Engineer: How does an antibody grip a surface where greasy side chains lie among charged ones? That is the problem at this site on Rpo8, a DNA-directed RNA polymerase subunit from Thermoprotei.

Target: MSIKVGPNNVVYEGVVKNVEKSLIPQVLIVTVESPDIKTTFDIHKMLKNFEVNDRVRITISKVRPNFKEGVDLVMKGYIVSKKVGEGIYKLIISLWGFLLIVESKSDAIYNLFDYMDEIYFKVEVI

Starting antibody Fv: VH: EVQLVESGGVLVKPGGSLKLSCAASGFISSMDLESWVRQTPEKRLEWVATINKKGSPPYYTDDVKGRFTVSRDNARNNLFLQMSHLRSEDTGIYYCSRMVFTEPKRFWGRGTTLTVSS VL: DIQMTQSPTSLSVSVGETVTITCRISENIGFLVAWYQQKEGKSPQLLVYAAFILADGVPSRFSGSGSGTQYSLKINSLQSEDFGNYYCQHMLISSWTFGGGTKVEIK

Predicted complex (target, then binder):
Amino acid sequence: MSIKVGPNNVVYEGVVKNVEKSLIPQVLIVTVESPDIKTTFDIHKMLKNFEVNDRVRITISKVRPNFKEGVDLVMKGYIVSKKVGEGIYKLIISLWGFLLIVESKSDAIYNLFDYMDEIYFKVEVI
Amino acid sequence: EVQLVESGGVLVKPGGSLKLSCAASGFISSMDLESWVRQTPEKRLEWVATINKKGSPPYYTDDVKGRFTVSRDNARNNLFLQMSHLRSEDTGIYYCSRMVFTEPKRFWGRGTTLTVSS
Amino acid sequence: DIQMTQSPTSLSVSVGETVTITCRISENIGFLVAWYQQKEGKSPQLLVYAAFILADGVPSRFSGSGSGTQYSLKINSLQSEDFGNYYCQHMLISSWTFGGGTKVEIK
């Protein structure tokens, strides 16, 4: 599995490792693990298109991606925070107010996106 | 673009039944969520029910569980609210609303008025 | 149940004044907060979502702020088209709760 970085997007693969209940009713906290990348996001259970142990492809893009209607999860959001510490590059993204956190050992994802950039978050089951 | 038009609101006696409809124009994604929201005579907004196109189980506010059923006709892009055992507290303007996650937009219809009175 | 307490219930203001409406939420729900404007005889319209983000076409005189259990909507230099009712909303898909509303009237 490798990260693919373009001028307007990043694409990487991972495995859904955990799906937990949030303190917010009907909201789940999802953890996707990839080599060198940990992706954690809130999602309402009505929108979930995957199960634990599924392999997924994640796209974070400045441009609206193509997606499979009825199959893919796609949400628009904004970069609300960028942090670096202990060799970890962290992006915090708001998806309609749901949190998405991307933690990477590489600065490739971090450097592509700036504070308050509009982005699309896509999750495909592969 | 997206237009939502509700219909079916009338005067109904307590204990009665009624079906509301919402006709939607434009494309509806399976990611979109459609809801019924009502506004009381006191101008309070109250969420009623939420459904999607892909067949996930609908959600209802506690006050209407067992009495109201939300449904869709996917072929015609119609949203319905089947109501039974109506109470005076159900009186209000019923809006259908659509939340589009790929565009941070929320669309509302014009509303249809239900009056539950003796 | 999540309660949303909105204040003030009403305001009588002149054009050009600055207005602040506050919403207190019984639990911390993160930034899942929206604000709606409803003009007389019209349906509600989304004004602010994700606590801070203006919906498309909303004038910059509107702004959202807050954190935790308290959020505010601010209207800088109120215009004649801004009077109406304002509602805060808890934005969970399956558990929407609205504040009681704030009527903003021209003095």

Analyst: It has to cover nonpolar groups, such as target Met46 and Trp96, while accommodating charges such as target Arg64 and Glu69. All structures and binding effects here are computed and would need experiments to confirm them. Numbering is sequential along each chain.

Engineer: What does heavy-chain Thr102 to Ile do in CDR-H3?

Analyst: Predicted binding is stronger. Threonine hydrogen-bonds to target Arg64 and touches Val74. Isoleucine gives up those bonds but nestles against target Arg64, Phe67, Val74 and Tyr120, while heavy-chain Glu103 gains a salt bridge to target Lys76. Filling this largely nonpolar patch seems worth more than the hydroxyl. This becomes the working design.

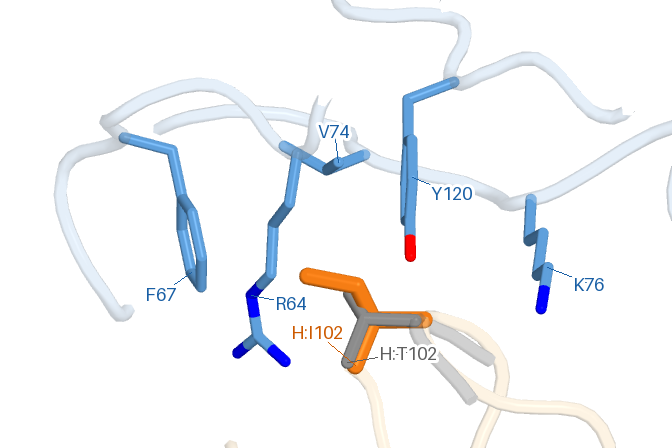
Heavy-chain Thr102 to Ile near target Arg64, Phe67, Val74 and Tyr120, with the old side chain gray, the new one orange and target residues blue. Dashes in these pictures mark polar contacts in a single prediction; the text counts only contacts that most of the models share.

Engineer: What about heavy-chain Met31 to Asn and Pro104 to Gly, with light-chain Met91 to Phe?

Analyst: Together they give stronger predicted binding, and all stay. In CDR-H1, Asn31 keeps methionine's contact with target Leu73 and adds hydrogen bonds to the backbone of target Asp72 and Val74, plausibly a good use of its amide. Gly104 largely withdraws from target Lys76 and Trp96, while Phe91 retains its predecessor's Trp96 contact. No single mutation can be credited.

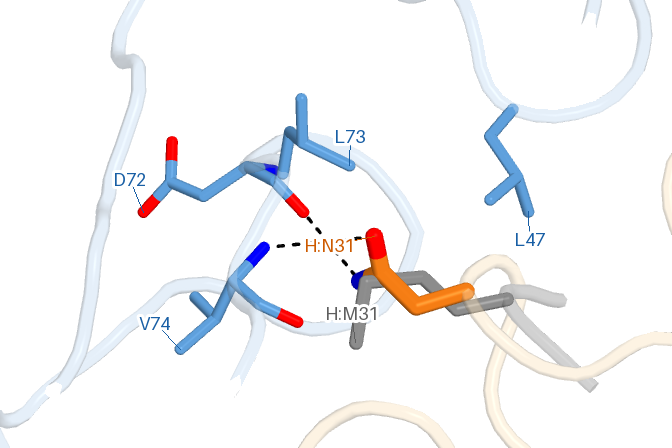
Heavy-chain Met31 to Asn beside target Asp72, Leu73 and Val74.

Engineer: And light-chain Ile29 to Val with Leu92 to Pro?

Analyst: The pair is kept, as predicted binding is stronger again. Val29 in CDR-L1 settles against target Ile24, which isoleucine only grazes. In CDR-L3, leucine's contacts with target Val27, His44 and Phe98 disappear, and proline makes no consistent ones here. That trade does not readily explain the gain.

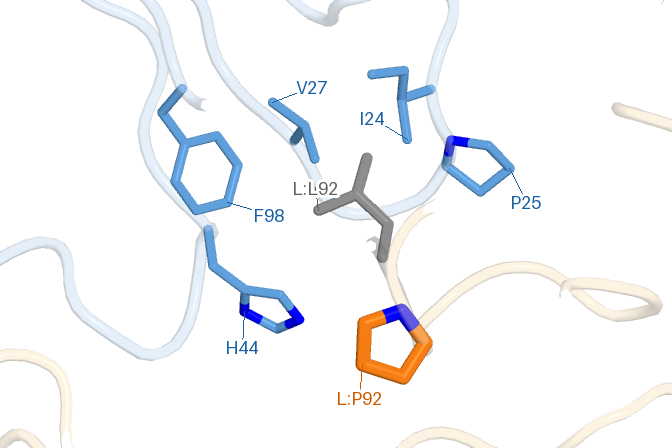
Light-chain Leu92 to Pro near target Val27, His44 and Phe98.

Engineer: Suppose heavy-chain Ile102 to Pro joins light-chain Phe52 to Met and Ile93 to Arg?

Analyst: Predicted binding is far weaker, so the working design stands. Pro102 loses target Arg64, Met52 moves from target Val80 to Tyr115, and Arg93 exchanges target Ile24 and Val27 for Leu99 and a salt bridge with Asp42. The antibody shifts, and heavy-chain hydrogen bonds to target Glu69 and Met46 break. The new contacts apparently cannot compensate.

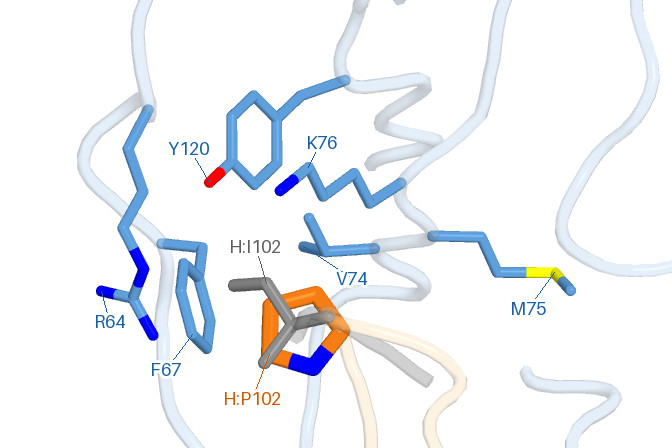
Heavy-chain Ile102 to Pro among target Arg64, Phe67, Val74, Met75 and Tyr120.

Engineer: How does heavy-chain Met99 to Ile fare?

Analyst: It makes predicted binding stronger and is carried forward. Both CDR-H3 side chains rest on target Trp96, and the stiffer, branched isoleucine may lose less freedom there. The contacts alone don't explain it, especially as heavy-chain Ser30 loses its hydrogen bonds to target Glu69.

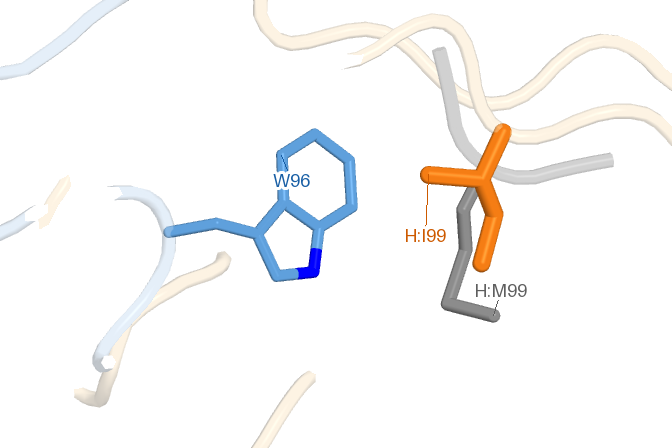
Heavy-chain Met99 to Ile beside target Trp96.

Engineer: What follows from light-chain Ala50 to Met, in CDR-L2?

Analyst: Much weaker predicted binding, so alanine stays. It sits against target Trp96, whereas methionine reaches to target Val80 and Ser94. Heavy-chain Ile99 and Phe101 also lose Trp96, suggesting that the extra bulk disturbs the fit around that ring.

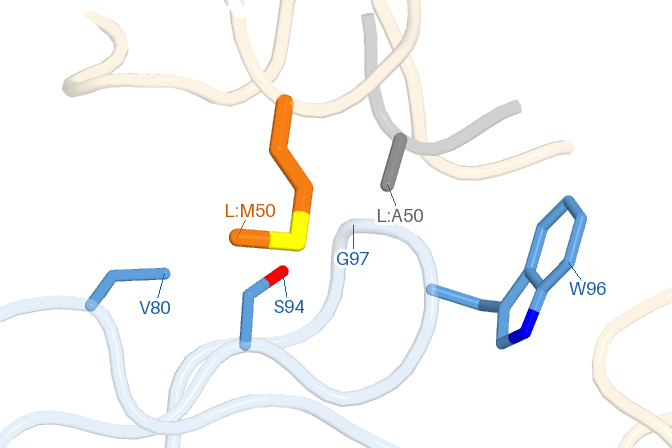
Light-chain Ala50 to Met near target Val80, Ser94 and Trp96.

Engineer: What of heavy-chain Arg106 to Glu with light-chain Phe31 to Leu?

Analyst: Predicted binding comes out stronger, and both enter the working design. Glu106, in CDR-H3, lies against target Trp96, which arginine hardly reaches. Leu31, in CDR-L1, meets target Gly97 and Leu99, where phenylalanine only skims Gly97. Heavy-chain Ser30 also regains its bonds to target Glu69. A closer fit may be responsible, through either mutation or both.

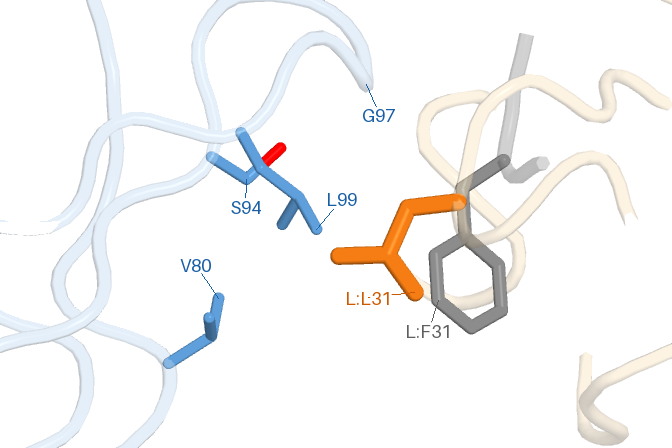
Light-chain Phe31 to Leu near target Gly97 and Leu99.

Engineer: Take heavy-chain Asn52 to Arg, Gly104 to Thr and Lys105 to Trp together.

Analyst: That variant is dropped, with far weaker predicted binding. In CDR-H2, Arg52 preserves the hydrogen bond to target Met46's backbone and adds contacts with Leu47 and Asn49. Thr104 meets target Lys76, while Trp105, like lysine, scarcely reaches the target. Heavy-chain Glu103 loses its backbone bond to Lys76, and heavy-chain Asn31 leaves target Leu73. The larger side chains may unsettle their neighbors.

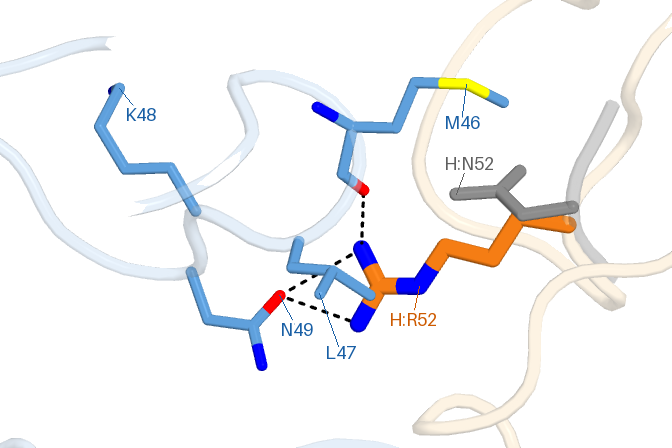
Heavy-chain Asn52 to Arg beside target Met46, Leu47 and Asn49.

Engineer: Does heavy-chain Ser56 to Asp matter?

Analyst: Predicted binding is essentially unchanged, and serine stays. Aspartate loosens this CDR-H2 contact with target Met46, which suggests the contact contributes little.

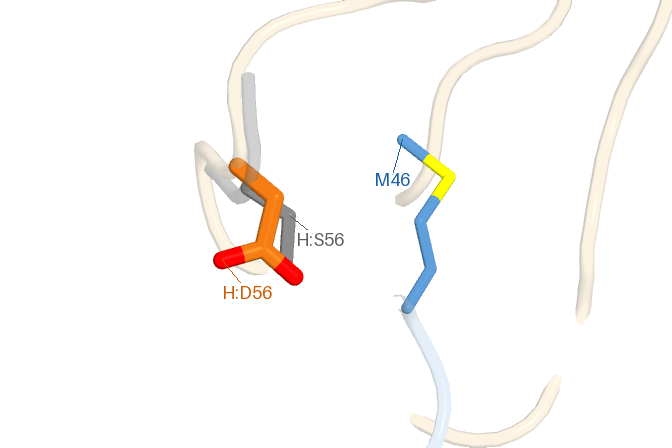
Heavy-chain Ser56 to Asp beside target Met46.

Engineer: And heavy-chain Ser30 to Thr?

Analyst: Neither stronger nor weaker predicted binding emerges, so it isn't adopted. Threonine keeps the backbone hydrogen bond to target Glu69 but swaps the side-chain bond for contact with target Gly70, apparently an even exchange.

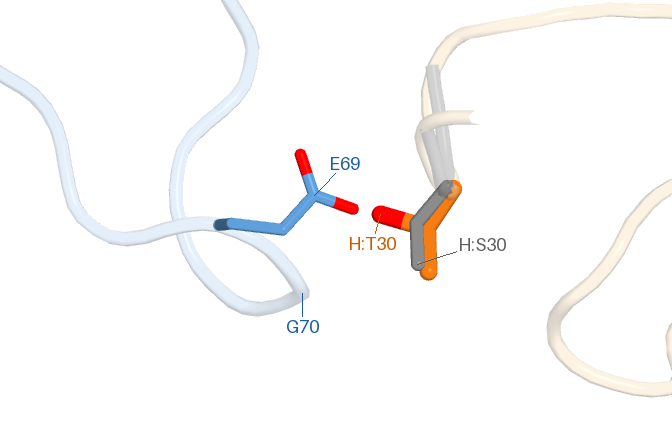
Heavy-chain Ser30 to Thr near target Glu69 and Gly70.

Engineer: What happens with heavy-chain Ile102 to Lys?

Analyst: Predicted binding is weaker, and isoleucine remains. Lysine still touches target Phe67 and Val74, but loses Tyr120 and puts a positive charge near Arg64. Repulsion and poorer nonpolar coverage are the likely costs.

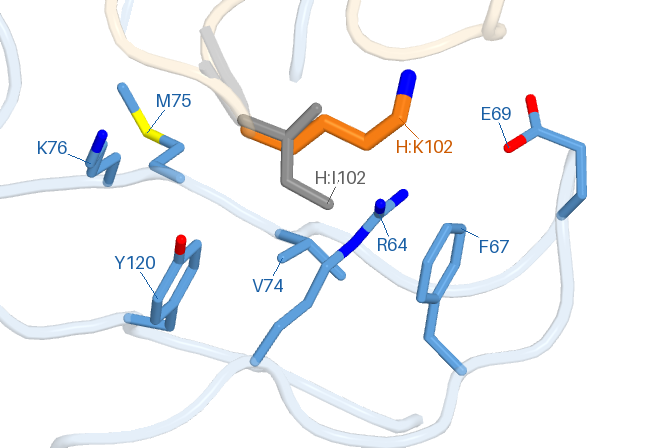
Heavy-chain Ile102 to Lys near target Arg64, Phe67, Val74 and Tyr120.

Engineer: How about light-chain Ser94 to Phe, in CDR-L3?

Analyst: It yields weaker predicted binding and is set aside. Serine just brushes target Gln26, while phenylalanine presses against Gln26 and His44. Light-chain Phe52 meanwhile loses target Met116. Perhaps this polar edge offers a large ring too little in return.

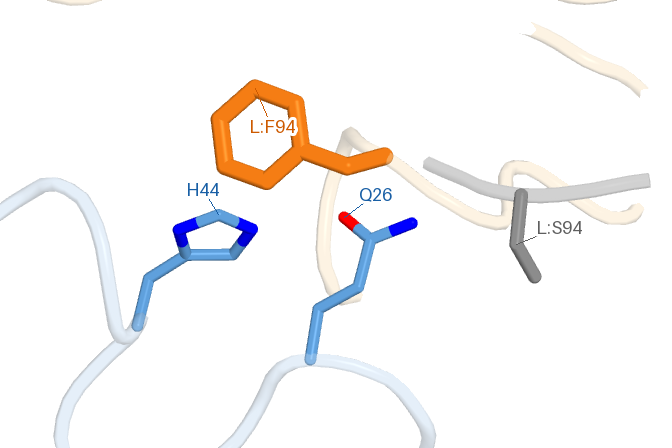
Light-chain Ser94 to Phe near target Gln26 and His44, with the old antibody overlaid on the new pose.

Engineer: Consider heavy-chain Tyr59 to Leu and Lys105 to Ile, plus light-chain Ile53 to Val.

Analyst: Predicted binding is far weaker, and none is kept. Beforehand, Tyr59 covers target Gln26 and Met46, Ile53 meets target Tyr78, and Lys105 is peripheral. Afterwards the antibody has no reliable placement, so new contacts cannot be read. Shrinking contacting side chains in both CDR2 loops is a plausible cause.

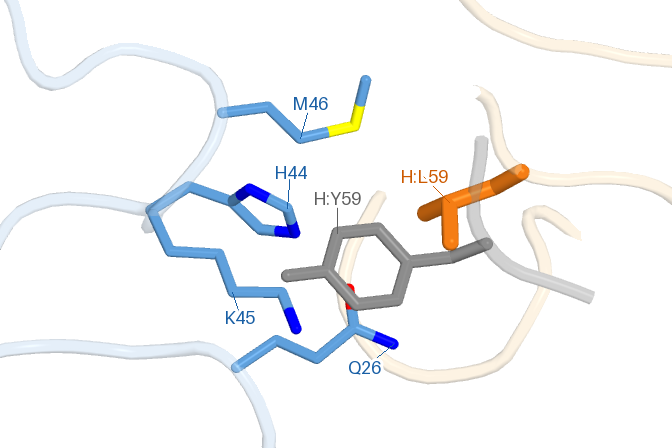
Heavy-chain Tyr59 to Leu near target Gln26, His44 and Met46.

Engineer: What about heavy-chain Leu33 to Val, Ile102 to Val and Gly104 to Asn?

Analyst: With these, predicted binding is weaker, so the working design holds. Val33 in CDR-H1 largely gives up leucine's contacts with target His44, Met46 and Leu47, and Val102 loses target Phe67. Asn104 gains contact with target Lys76 and Trp96. The shorter valines may leave gaps, though the effects cannot be separated.

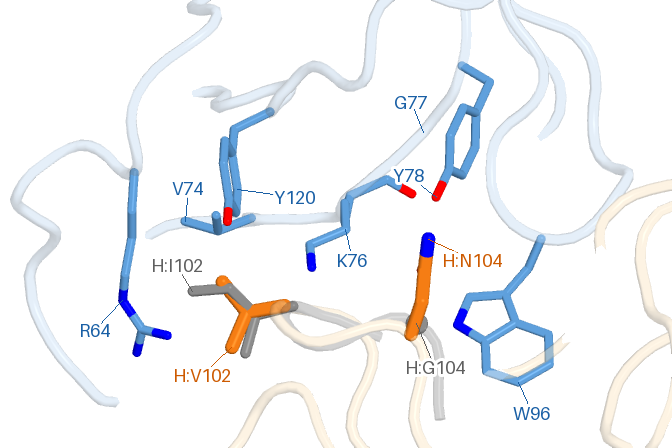
Heavy-chain Ile102 to Val and Gly104 to Asn near target Arg64, Val74, Lys76, Trp96 and Tyr120.

Engineer: And heavy-chain Ser30 to Gly with light-chain Leu32 to Trp?

Analyst: Predicted binding becomes much weaker, and neither is retained. Glycine loses serine's hydrogen bonds to target Glu69, and heavy-chain Ser29 lets go too. In CDR-L1, tryptophan keeps leucine's contacts with target Ile24, Gly97 and Phe98 and adds Asp42. Lost bonding, crowding or both could be responsible.

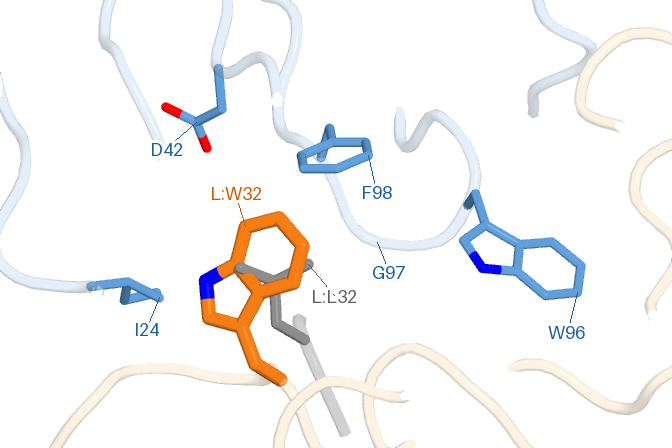
Light-chain Leu32 to Trp among target Ile24, Asp42, Gly97 and Phe98.

Engineer: Which design comes out best overall?

Analyst: The working design, with far stronger predicted binding than the start and a confidently modelled interface. It carries heavy-chain Asn31, Ile99, Ile102, Gly104 and Glu106, and light-chain Val29, Leu31, Phe91 and Pro92.

Final antibody Fv: VH: EVQLVESGGVLVKPGGSLKLSCAASGFISSNDLESWVRQTPEKRLEWVATINKKGSPPYYTDDVKGRFTVSRDNARNNLFLQMSHLRSEDTGIYYCSRIVFIEGKEFWGRGTTLTVSS VL: DIQMTQSPTSLSVSVGETVTITCRISENVGLLVAWYQQKEGKSPQLLVYAAFILADGVPSRFSGSGSGTQYSLKINSLQSEDFGNYYCQHFPISSWTFGGGTKVEIK

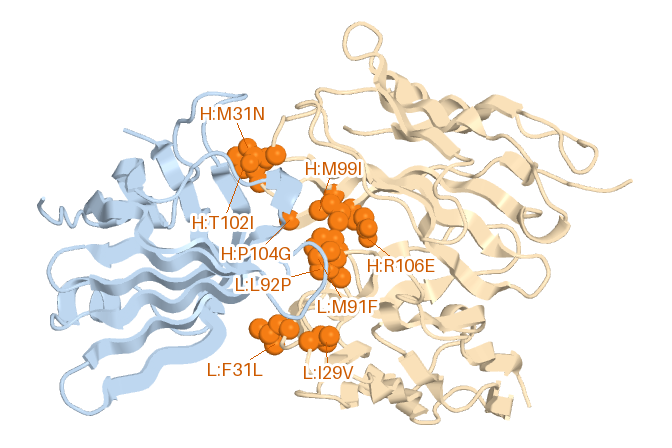
The final complex, with the target pale blue, the antibody pale orange and side chains that differ from the start as orange spheres.

Engineer: So what does this target want from a binder?

Analyst: The predictions favor a snug, mostly nonpolar enclosure for target Trp96, built from heavy-chain Ile99 and Phe101 and light-chain Leu46, Tyr49 and Phe91, with a small residue at light-chain 50. They favor isoleucine at heavy-chain 102, against target Phe67, Val74 and Tyr120. Heavy-chain Leu33 and Tyr59 cover the area around target Met46, and light-chain Leu31 and Leu32 the stretch from target Gly97 to Leu99, though these are varied only in combinations.

Polar groups appear to belong where they have partners: heavy-chain Ser29 and Ser30 at target Glu69, heavy-chain Asn31 and Asn52 at the target's backbone, and heavy-chain Glu103 at target Arg64. The predictions argue against positive charge at heavy-chain 102 and against bulk at light-chain 50 or 94, even when it makes new contacts.